# Fitting a Nanobody to a Helical Repeat Protein

## The two chains and the site

The target is a tetratricopeptide repeat protein from the bacterial family Streptomycetaceae, and the chain shown may be a single domain of it. Repeats of this kind are built from pairs of helices that stack side by side and often serve as docking surfaces for other proteins. The binder is a nanobody, a single antibody domain that usually makes contact through three variable loops. Its residues are numbered sequentially along the chain shown, not by an antibody scheme.

Target sequence: MLQPLLDDHGDDLNVRRLAARAYFTSAQLGRARQALEQLVTDLPDDSYLRLMLGRTLQRLSLHEQAAPHLKVAAAMTPEFA

Starting binder sequence: QVKLEESGGGLVQAGGSLRLSCAASERTFRRYIVAWFRQAPGAEREFVAVISSSGGHTYYADSVKGRFTISRDNAKVTVYLQMNNLKREDTAVYFCAVVPSRYRYSFGFDFAYWGQGTQVTVSS

Folding the sequences together gives this model.
Amino acid sequence: MLQPLLDDHGDDLNVRRLAARAYFTSAQLGRARQALEQLVTDLPDDSYLRLMLGRTLQRLSLHEQAAPHLKVAAAMTPEFA
Amino acid sequence: QVKLEESGGGLVQAGGSLRLSCAASERTFRRYIVAWFRQAPGAEREFVAVISSSGGHTYYADSVKGRFTISRDNAKVTVYLQMNNLKREDTAVYFCAVVPSRYRYSFGFDFAYWGQGTQVTVSS
């Protein structure tokens, strides 16, 4: 079995996750939202990304938009409720 | 334990350029994701740029995009931050921060090791 190109794809995903967190912790919330929206689309099963998107939207005072993400995150990983 | 060595900081006129370097003594540095952060006096530490271990993926803060370039040289095991068209607002201590790329960090996004910082001062 040969899967040599997965390292570059995995490398990009790791950097995107770290960048999203770095944007969030640096209060660059617009960039954090954009990065997290794309990550959630690409990795729909990752409950932590859903949580962070919800929290980013909360910090942007977009509570109606945040609620569905936080609800999905808690359904996937109850400790996030 | 990783010891990071930053260099290239200094005093520069607005509109000028500087190149910061981040290196470690350990050969495994090639497999680290590397970022630059900066902190101005009285301000929160701010993300500047990040580069993947392969060098193929980079991300920037809006405030520096188009002016700063993060890159790496596999042969020298060094990461650079090329800073062009410097502004007074870029004055800060710049920190190199790293995390190994091969670990499973699906939830640990934080950078594990930080340098001591190098001062960049932009005069008018």

Every structure and every outcome below is a prediction model's view of the interface; nothing here was measured in a laboratory.

The site lies mostly on helices of the target, with a short loop at Ala27 and Gln28. It has three kinds of surface. One is acidic, formed by Asp8, Asp11 and Asp12. One is largely apolar, with Val15, Leu18, Ala19 and Ala22 leading on to Tyr23 and Phe24, and farther along to Tyr48, Leu51, Met52 and Phe80. The third is basic, with Arg21, Arg31 and Arg55 spread among the others.

In the starting design, the binder's second loop faces the acidic patch, where Ser52, Ser53, Ser54 and His57 all form hydrogen bonds. Ile33 in the first loop and Val50 at the base of the second lie against the target's apolar helix. In the third loop, Asp110 pairs with the target's Arg21, while Asp62 in the framework pairs with Arg31.

## The second loop

Trial 1 makes two mutations in the starting design, Val50 to Asn and Ser106 to Ile. The double mutant is a much poorer predicted binder, and the starting design stays the best so far. Val50 rests against the target's Val15, while Ser106, in the third loop, only comes near Arg17 and Tyr48. With both changes in place, the model no longer settles on a reliable placement of the binder, so there are no new contacts to interpret. A plausible reason is that asparagine puts a polar side chain where an apolar one had met apolar Val15. The mutations were made together, however, so neither can be blamed alone.

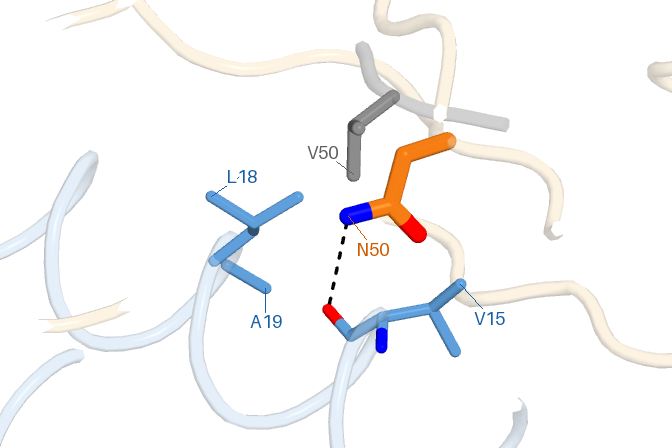
Val50 to Asn in the binder, with the old side chain in gray, the new one in orange, and the target's Val15, Leu18 and Ala19 in blue. These views use one predicted model apiece and draw its polar contacts as dashes; the text follows the consensus of the predictions, so the two can differ.

Trial 2 changes Ser53 to Val. This variant is expected to be a stronger binder, and it becomes the best design so far, so Val53 is carried forward. The serine side chain had formed a hydrogen bond to the target's Asp11. Valine cannot do that, but the binder's backbone at position 53 now bonds to the same aspartate. Val50 also gains contact with the target's Ala19, while the backbone of Ser101 loses its hydrogen bond to Asn14. The link to Asp11 thus survives without the hydroxyl, which may be why the swap is tolerated. The contacts do not fully explain why it is an improvement.

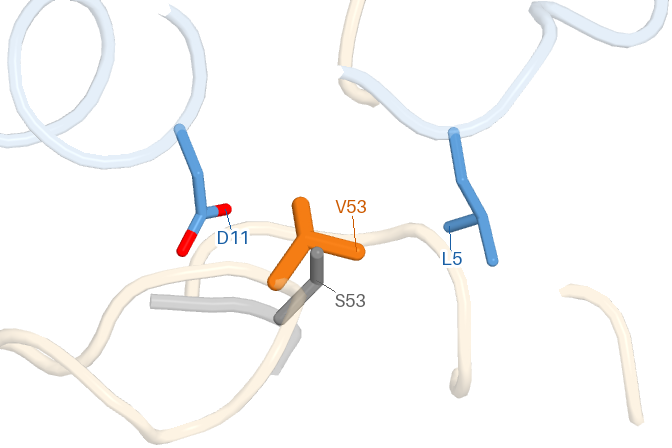
Ser53 to Val in the binder, beside the target's Leu5 and Asp11.

Trial 3 moves one residue back along the loop and changes Ser52 to Ala. The calculation disfavors it, and the best design so far keeps its serine. Ser52 had formed a side-chain hydrogen bond to Asp11 while lying against that residue and Val15. Alanine keeps only the contact with Val15. Nearby, the binder's His57 loses a hydrogen bond to Asp8 and its contact with Asp11, and the backbone of Phe47 loses its bond to Gln28. There are gains as well: Val53 touches Asp11, the backbone of Asp62 bonds to Gln28, and Phe111 reaches Leu18. The likeliest reason for the net loss is that alanine has no polar group to offer the acidic Asp11.

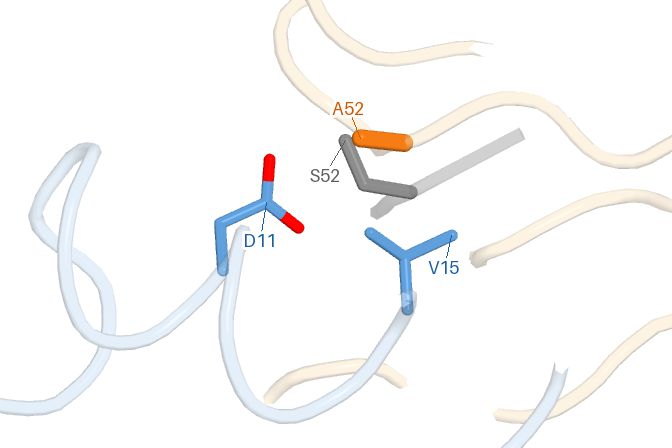
Ser52 to Ala in the binder, beside the target's Asp11 and Val15.

## The third loop and the first

Trial 4 combines Tyr103 to Gly with Gly108 to Asn, both in the third loop. The pair is computed to be neutral, leaving the modelled binding about where it was, and neither mutation is carried forward. Tyr103 has no lasting contact with the target in the best design so far, and glycine has none either. Gly108 comes only loosely near Arg21 and Tyr48, and asparagine makes no steady contact in its place. Since little was touching the target at either position, little was available to lose.

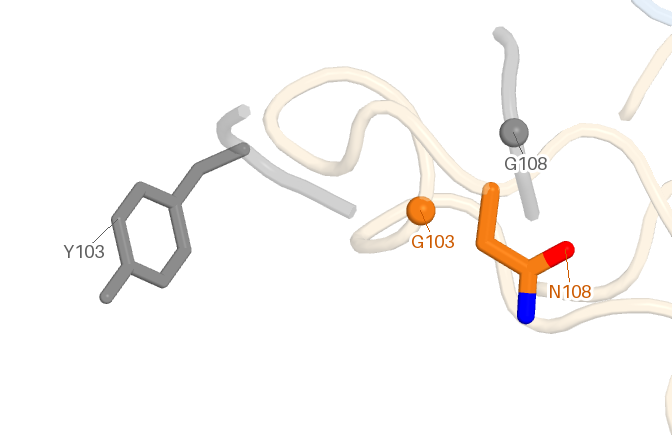
Tyr103 to Gly and Gly108 to Asn, with the old binder laid onto the new pose and no target residue close enough to be drawn.

Trial 5 pairs Arg102 to Lys with Asp110 to Ser. The modelled interaction gets much weaker, and the best design so far is unchanged. Arg102 has no steady contact with the target, and lysine would keep its positive charge. Asp110, by contrast, forms a salt bridge with the target's Arg21. Serine carries no charge and cannot replace that pairing, which is the more likely source of the loss. The variant's placement on the target is too uncertain to read contacts from, and the two mutations were not separated.

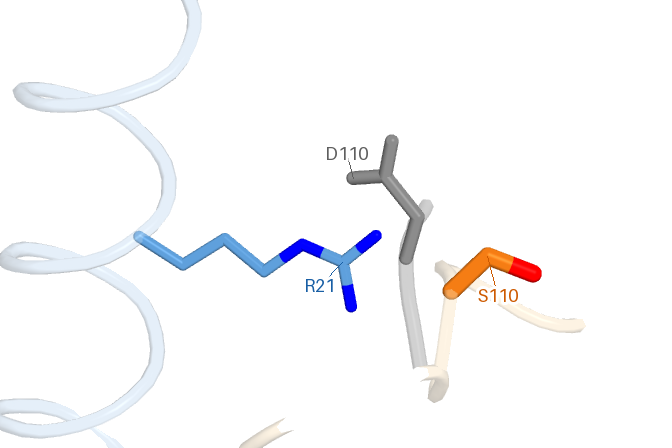
Asp110 to Ser in the binder, beside the target's Arg21.

Trial 6 turns to the first loop, changing Ile33 to Asn along with Arg102 to His. This is a far weaker predicted binder, and both original residues stay. Ile33 sits against the target's Asn14, Val15 and Leu18, a mostly apolar spot, whereas Arg102 again has no steady partner. The model finds no dependable pose for the double mutant. Asparagine's polar side chain probably suits Val15 and Leu18 poorly, although the change at 102 cannot be excluded as a contributor.

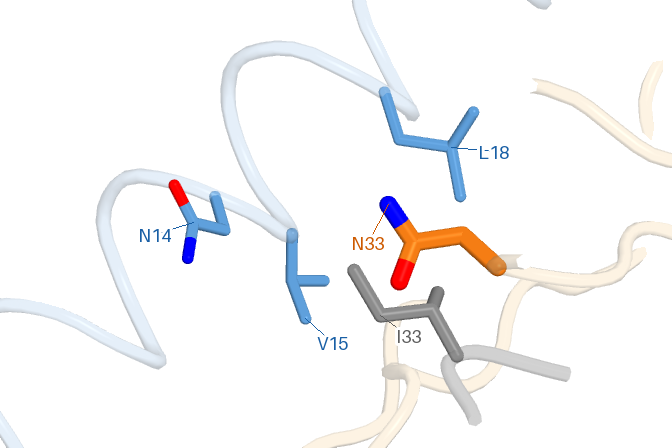
Ile33 to Asn in the binder, beside the target's Asn14, Val15 and Leu18.

## Position 59 and its surroundings

Trial 7 changes Tyr59 to Pro. It is computed to be strongly unfavorable, and the tyrosine is retained. In the best design so far, Tyr59 forms a hydrogen bond to the target's Asp12 and lies along Val15, Arg16 and Ala19. The proline variant has no trustworthy placement. Proline lacks both the aromatic ring and the hydroxyl, so it could supply neither part of that interaction.

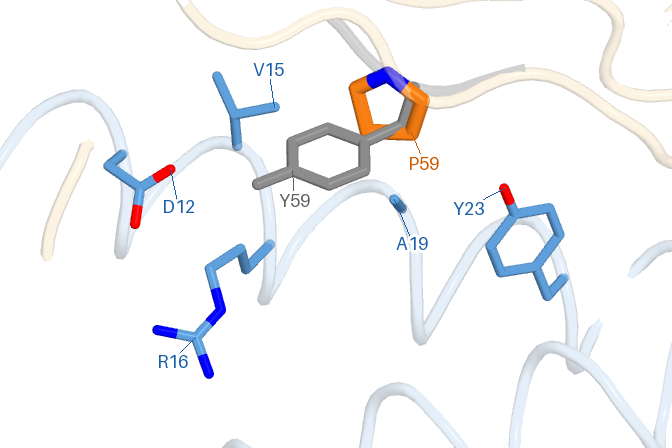
Tyr59 to Pro in the binder, beside the target's Asp12, Val15, Arg16, Ala19 and Tyr23.

Trial 8 changes Tyr59 to Phe, a much subtler swap that keeps the ring and removes only the hydroxyl. Even so, the calculation disfavors it heavily, and Tyr59 remains. The predicted pose is again unreliable. Phenylalanine could still offer an aromatic surface to Val15 and Ala19, but it cannot form the hydrogen bond to Asp12. This suggests that the ring alone is not enough here.

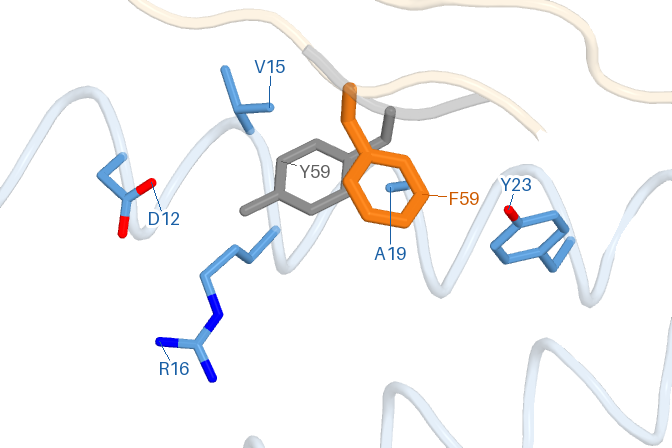
Tyr59 to Phe in the binder, beside the target's Asp12, Val15, Arg16, Ala19 and Tyr23.

Trial 9 tests the opposite half of the side chain, changing Tyr59 to Ser. It too is expected to be a far weaker binder, and the best design so far stands. Serine has a hydroxyl but no ring, and once more the model is unsure where the binder sits. Read with the previous trial, this suggests that position 59 needs aromatic bulk and a polar group in the same side chain.

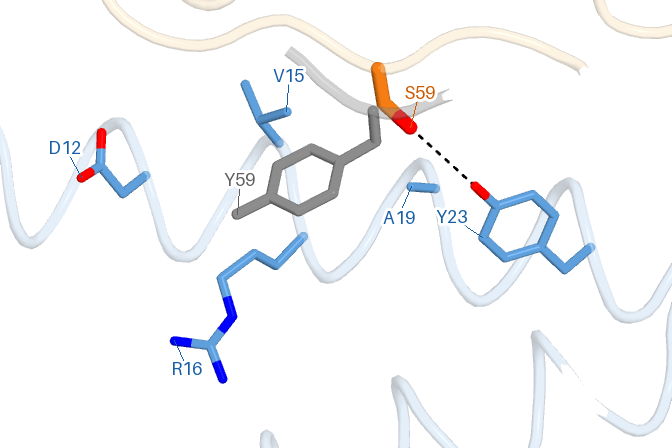
Tyr59 to Ser in the binder, beside the target's Asp12, Val15, Arg16, Ala19 and Tyr23.

Trial 10 returns to the first loop with Ile33 to Ala, made together with Arg102 to Lys. The result is a much poorer predicted binder, and neither mutation is kept. Alanine is apolar like isoleucine but much smaller, so it would probably fill less of the space beside Asn14, Val15 and Leu18. That reading fits the contacts of the original residue, but the variant has no reliable pose to confirm it, and the change at 102 came along with it.

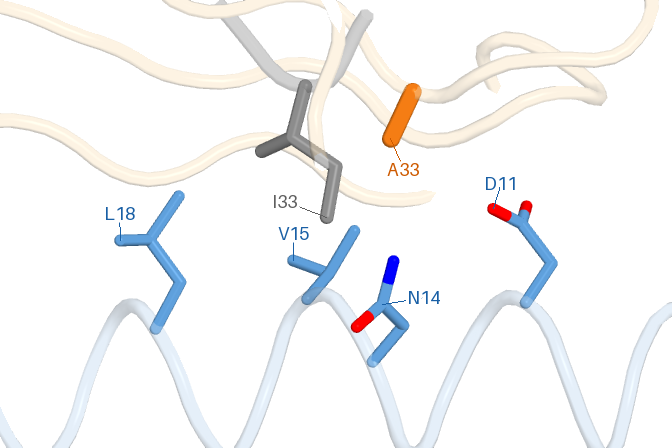
Ile33 to Ala in the binder, beside the target's Asp11, Asn14, Val15 and Leu18.

Trial 11 combines Tyr59 to His with Arg104 to Lys. The modelled interaction gets stronger, and both mutations enter the best design so far. The binder shifts on the target's surface. His59 gives up the hydrogen bond to Asp12 and instead bonds to Tyr23, lying against that residue and Ala19. At position 104, where arginine had only come near Gln3, the backbone of Lys104 now bonds to Arg21 and Tyr48.

The shift has other effects. The binder's Phe37 meets Ala22 and Thr25, and His57 reaches Val15. In exchange, Ile33 and Val50 both leave Val15, and the backbone of Phe47 loses its bond to Ser26. Histidine, like tyrosine, is both aromatic and polar, which may be why it can serve at position 59. The share of the gain due to each mutation is unknown.

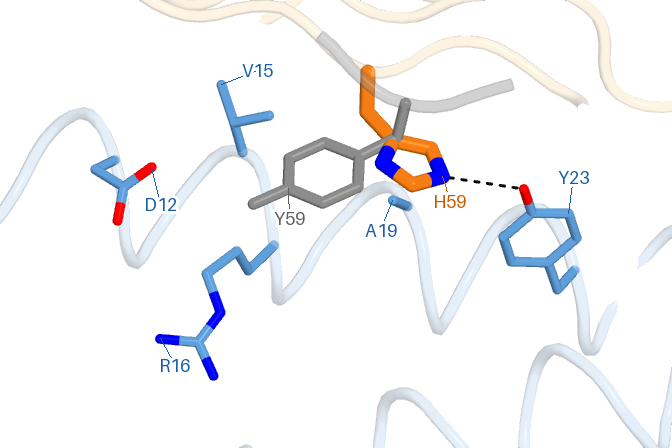
Tyr59 to His in the binder, beside the target's Asp12, Val15, Arg16, Ala19 and Tyr23.

## From the acidic patch to the far helices

Trial 12 pairs Ser54 to Thr in the second loop with Phe107 to Val in the third. The double mutant is favored by the calculation, and both mutations are carried forward. Thr54 keeps the hydrogen bond that Ser54 had formed to Asp11, as expected of a side chain that also has a hydroxyl. Phe107 had rested against the target's Glu79 and Phe80; Val107 meets Leu51 and Phe80 instead. Trading a charged neighbor for an apolar one plausibly suits an apolar side chain, though the trial does not show which mutation brings the improvement.

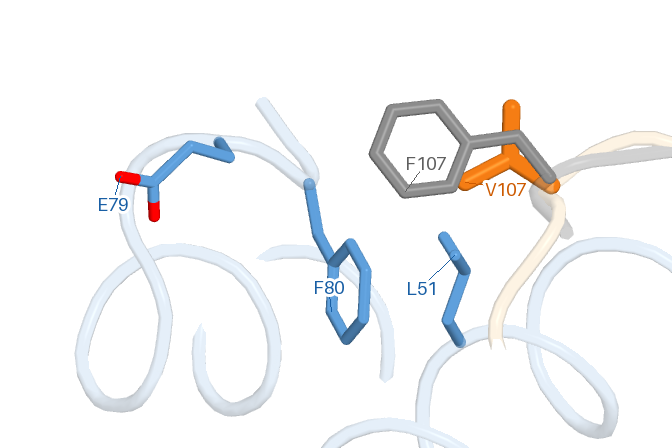
Phe107 to Val in the binder, beside the target's Leu51, Glu79 and Phe80.

Trial 13 changes His57 to Ser and His59 back to Tyr. It is a much poorer predicted binder, so both histidines stay. His57 had formed hydrogen bonds to Asp8 and Asp12, including one to the backbone of Asp8, and had lain against Asp8, Asp11, Asp12 and Val15. Ser57 keeps only a hydrogen bond to Asp12. Tyr59 recovers its earlier contacts with Asp12, Val15, Arg16 and Ala19, and the binder shifts again. Val50 and Ser52 gain Val15 and Val53 gains Asp11, while Phe37 loses Thr25 and both Phe47 and Val50 lose Ala19. Serine's small side chain probably cannot cover the acidic patch as histidine does, but the reversal at 59 may matter too.

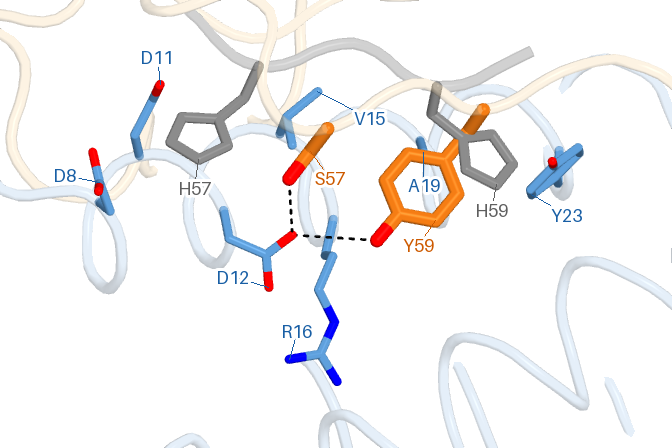
His59 to Tyr and His57 to Ser in the binder, beside the target's Asp8, Asp11, Asp12, Val15, Arg16, Ala19 and Tyr23.

Trial 14 makes Ser106 to Asp and Phe109 to Tyr together. The calculation disfavors the pair strongly, and the best design so far is unchanged. Ser106 bonds to Arg21 through its side chain and to Tyr48 through its backbone. Phe109 lies among Phe24, Tyr48, Leu51, Met52 and Arg55, and its backbone bonds to Arg21. The variant's pose is not reliable. Tyrosine would bring a polar hydroxyl into a largely apolar pocket, a possible reason for the loss. An aspartate near Arg21 looks reasonable on charge alone, so its part in the result remains unclear.

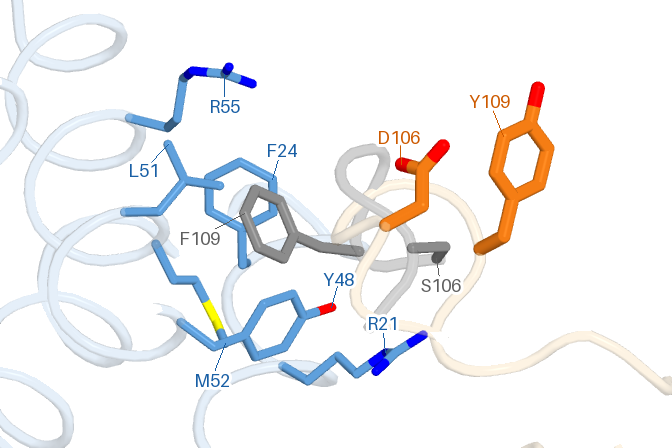
Phe109 to Tyr and Ser106 to Asp, with the variant laid onto the earlier design's pose beside the target's Arg21, Phe24, Tyr48, Leu51, Met52 and Arg55.

Trial 15 combines Thr58 to Pro with Val107 to Ser. This variant is expected to be a far weaker binder, and neither change is adopted. Position 58 comes only loosely near Val15 with either residue. At 107, the valine's contacts with Leu51 and Phe80 disappear, and serine makes no steady ones. Phe47 also loses Ala19, and His57 its hydrogen bond to Asp12, while the backbone of Phe109 gains a bond to Thr25. Serine is smaller and more polar than valine, a poor match for Leu51 and Phe80, but proline's effect on the loop cannot be ruled out.

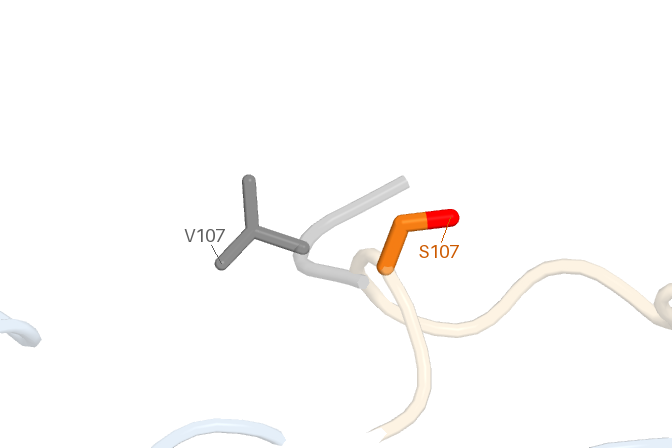
Val107 to Ser, with the old binder laid onto the new pose and no target residue close enough to be drawn.

## The aromatic side chains at 59 and 105

Trial 16 changes His59 to Phe and nothing else. The modelled interaction gets much weaker, and His59 stays. Phenylalanine still lies against the target's Ala19 and Tyr23, but the hydrogen bond to Tyr23 is gone, as is the one between the binder's His57 and Asp12. Because the aromatic contacts survive, the missing polar group is the likeliest reason. Phenylalanine has now failed in place of both tyrosine and histidine.

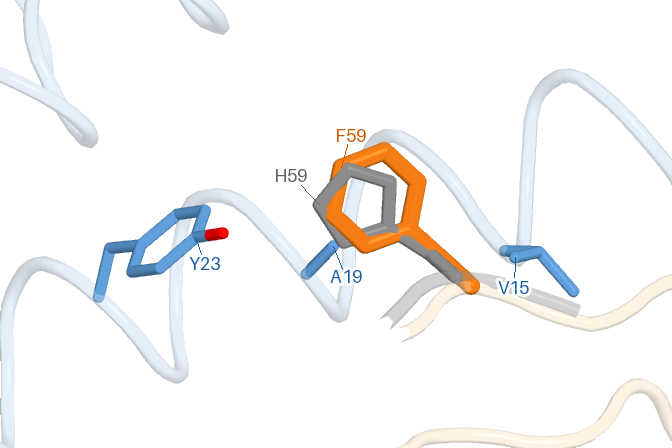
His59 to Phe in the binder, beside the target's Val15, Ala19 and Tyr23.

Trial 17 changes Tyr105 to Phe, removing a single hydroxyl. It is computed to be highly unfavorable, and the tyrosine is kept. Tyr105 had rested against the target's Tyr48, whereas Phe105 has no steady contact. Elsewhere, Phe37 loses Thr25, Val50 loses Ala19, and His57 loses its hydrogen bond to Asp12. The contacts show what is lost but not why, since Tyr105 had no recorded hydrogen bond to the target and phenylalanine is also aromatic.

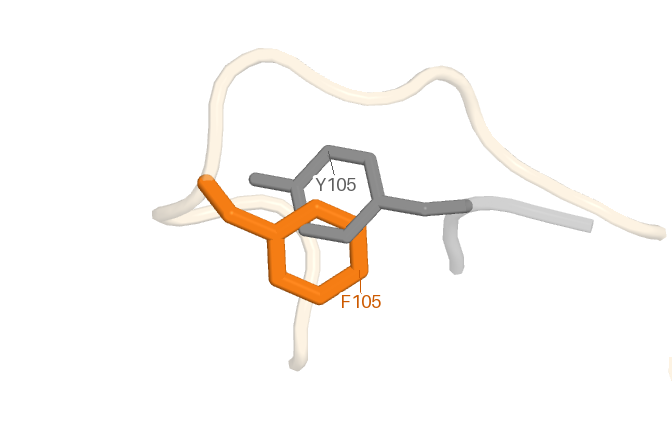
Tyr105 to Phe, with the old binder laid onto the new pose and no target residue close enough to be drawn.

The best design overall is therefore the one from trial 12. It carries Ser53 to Val, Ser54 to Thr, Tyr59 to His, Arg104 to Lys and Phe107 to Val, and it is predicted to be a far stronger binder than the starting design.

Final binder sequence: QVKLEESGGGLVQAGGSLRLSCAASERTFRRYIVAWFRQAPGAEREFVAVISVTGGHTHYADSVKGRFTISRDNAKVTVYLQMNNLKREDTAVYFCAVVPSRYKYSVGFDFAYWGQGTQVTVSS

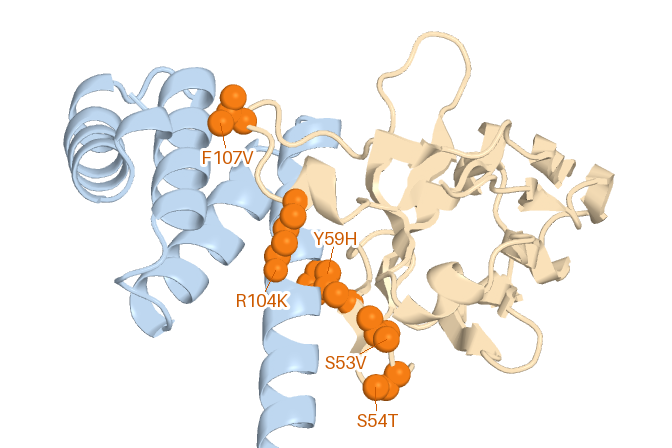
The whole final complex, with the target in pale blue, the binder in pale orange, and the side chains that differ from the start as orange spheres.

## What this target wants from a binder

The predictions favor a second loop that brings polar side chains to the target's acidic patch. Ser52 is the clearest case, since removing its hydroxyl alone weakens the modelled interaction. Thr54 keeps a hydrogen bond to Asp11, and His57 reaches all three aspartates, though its replacement was tested only alongside another mutation. Position 53 is different: valine is preferred there to serine.

Position 59 calls for a side chain that is both aromatic and polar. Tyrosine served in the earlier pose and histidine serves in the final one, whereas phenylalanine, serine and proline are all strongly disfavored.

Against the apolar helix, the predictions favor keeping Ile33 and Val50. Both polar replacements, and the smaller alanine at 33, came with large losses, though always beside a second mutation. Farther along, valine at 107 and phenylalanine at 109 suit the apolar surface around Leu51, with the same caution about paired changes. Tyr105 should stay, even though the reason is unclear.

An acidic residue at 110, facing the target's Arg21, also appears worth keeping. What to avoid, then, is polar side chains against the apolar helix, the loss of hydrogen-bonding groups near the aspartates, and a purely apolar ring at 59. Positions 103 and 108 look more forgiving, at least when changed together as in trial 4.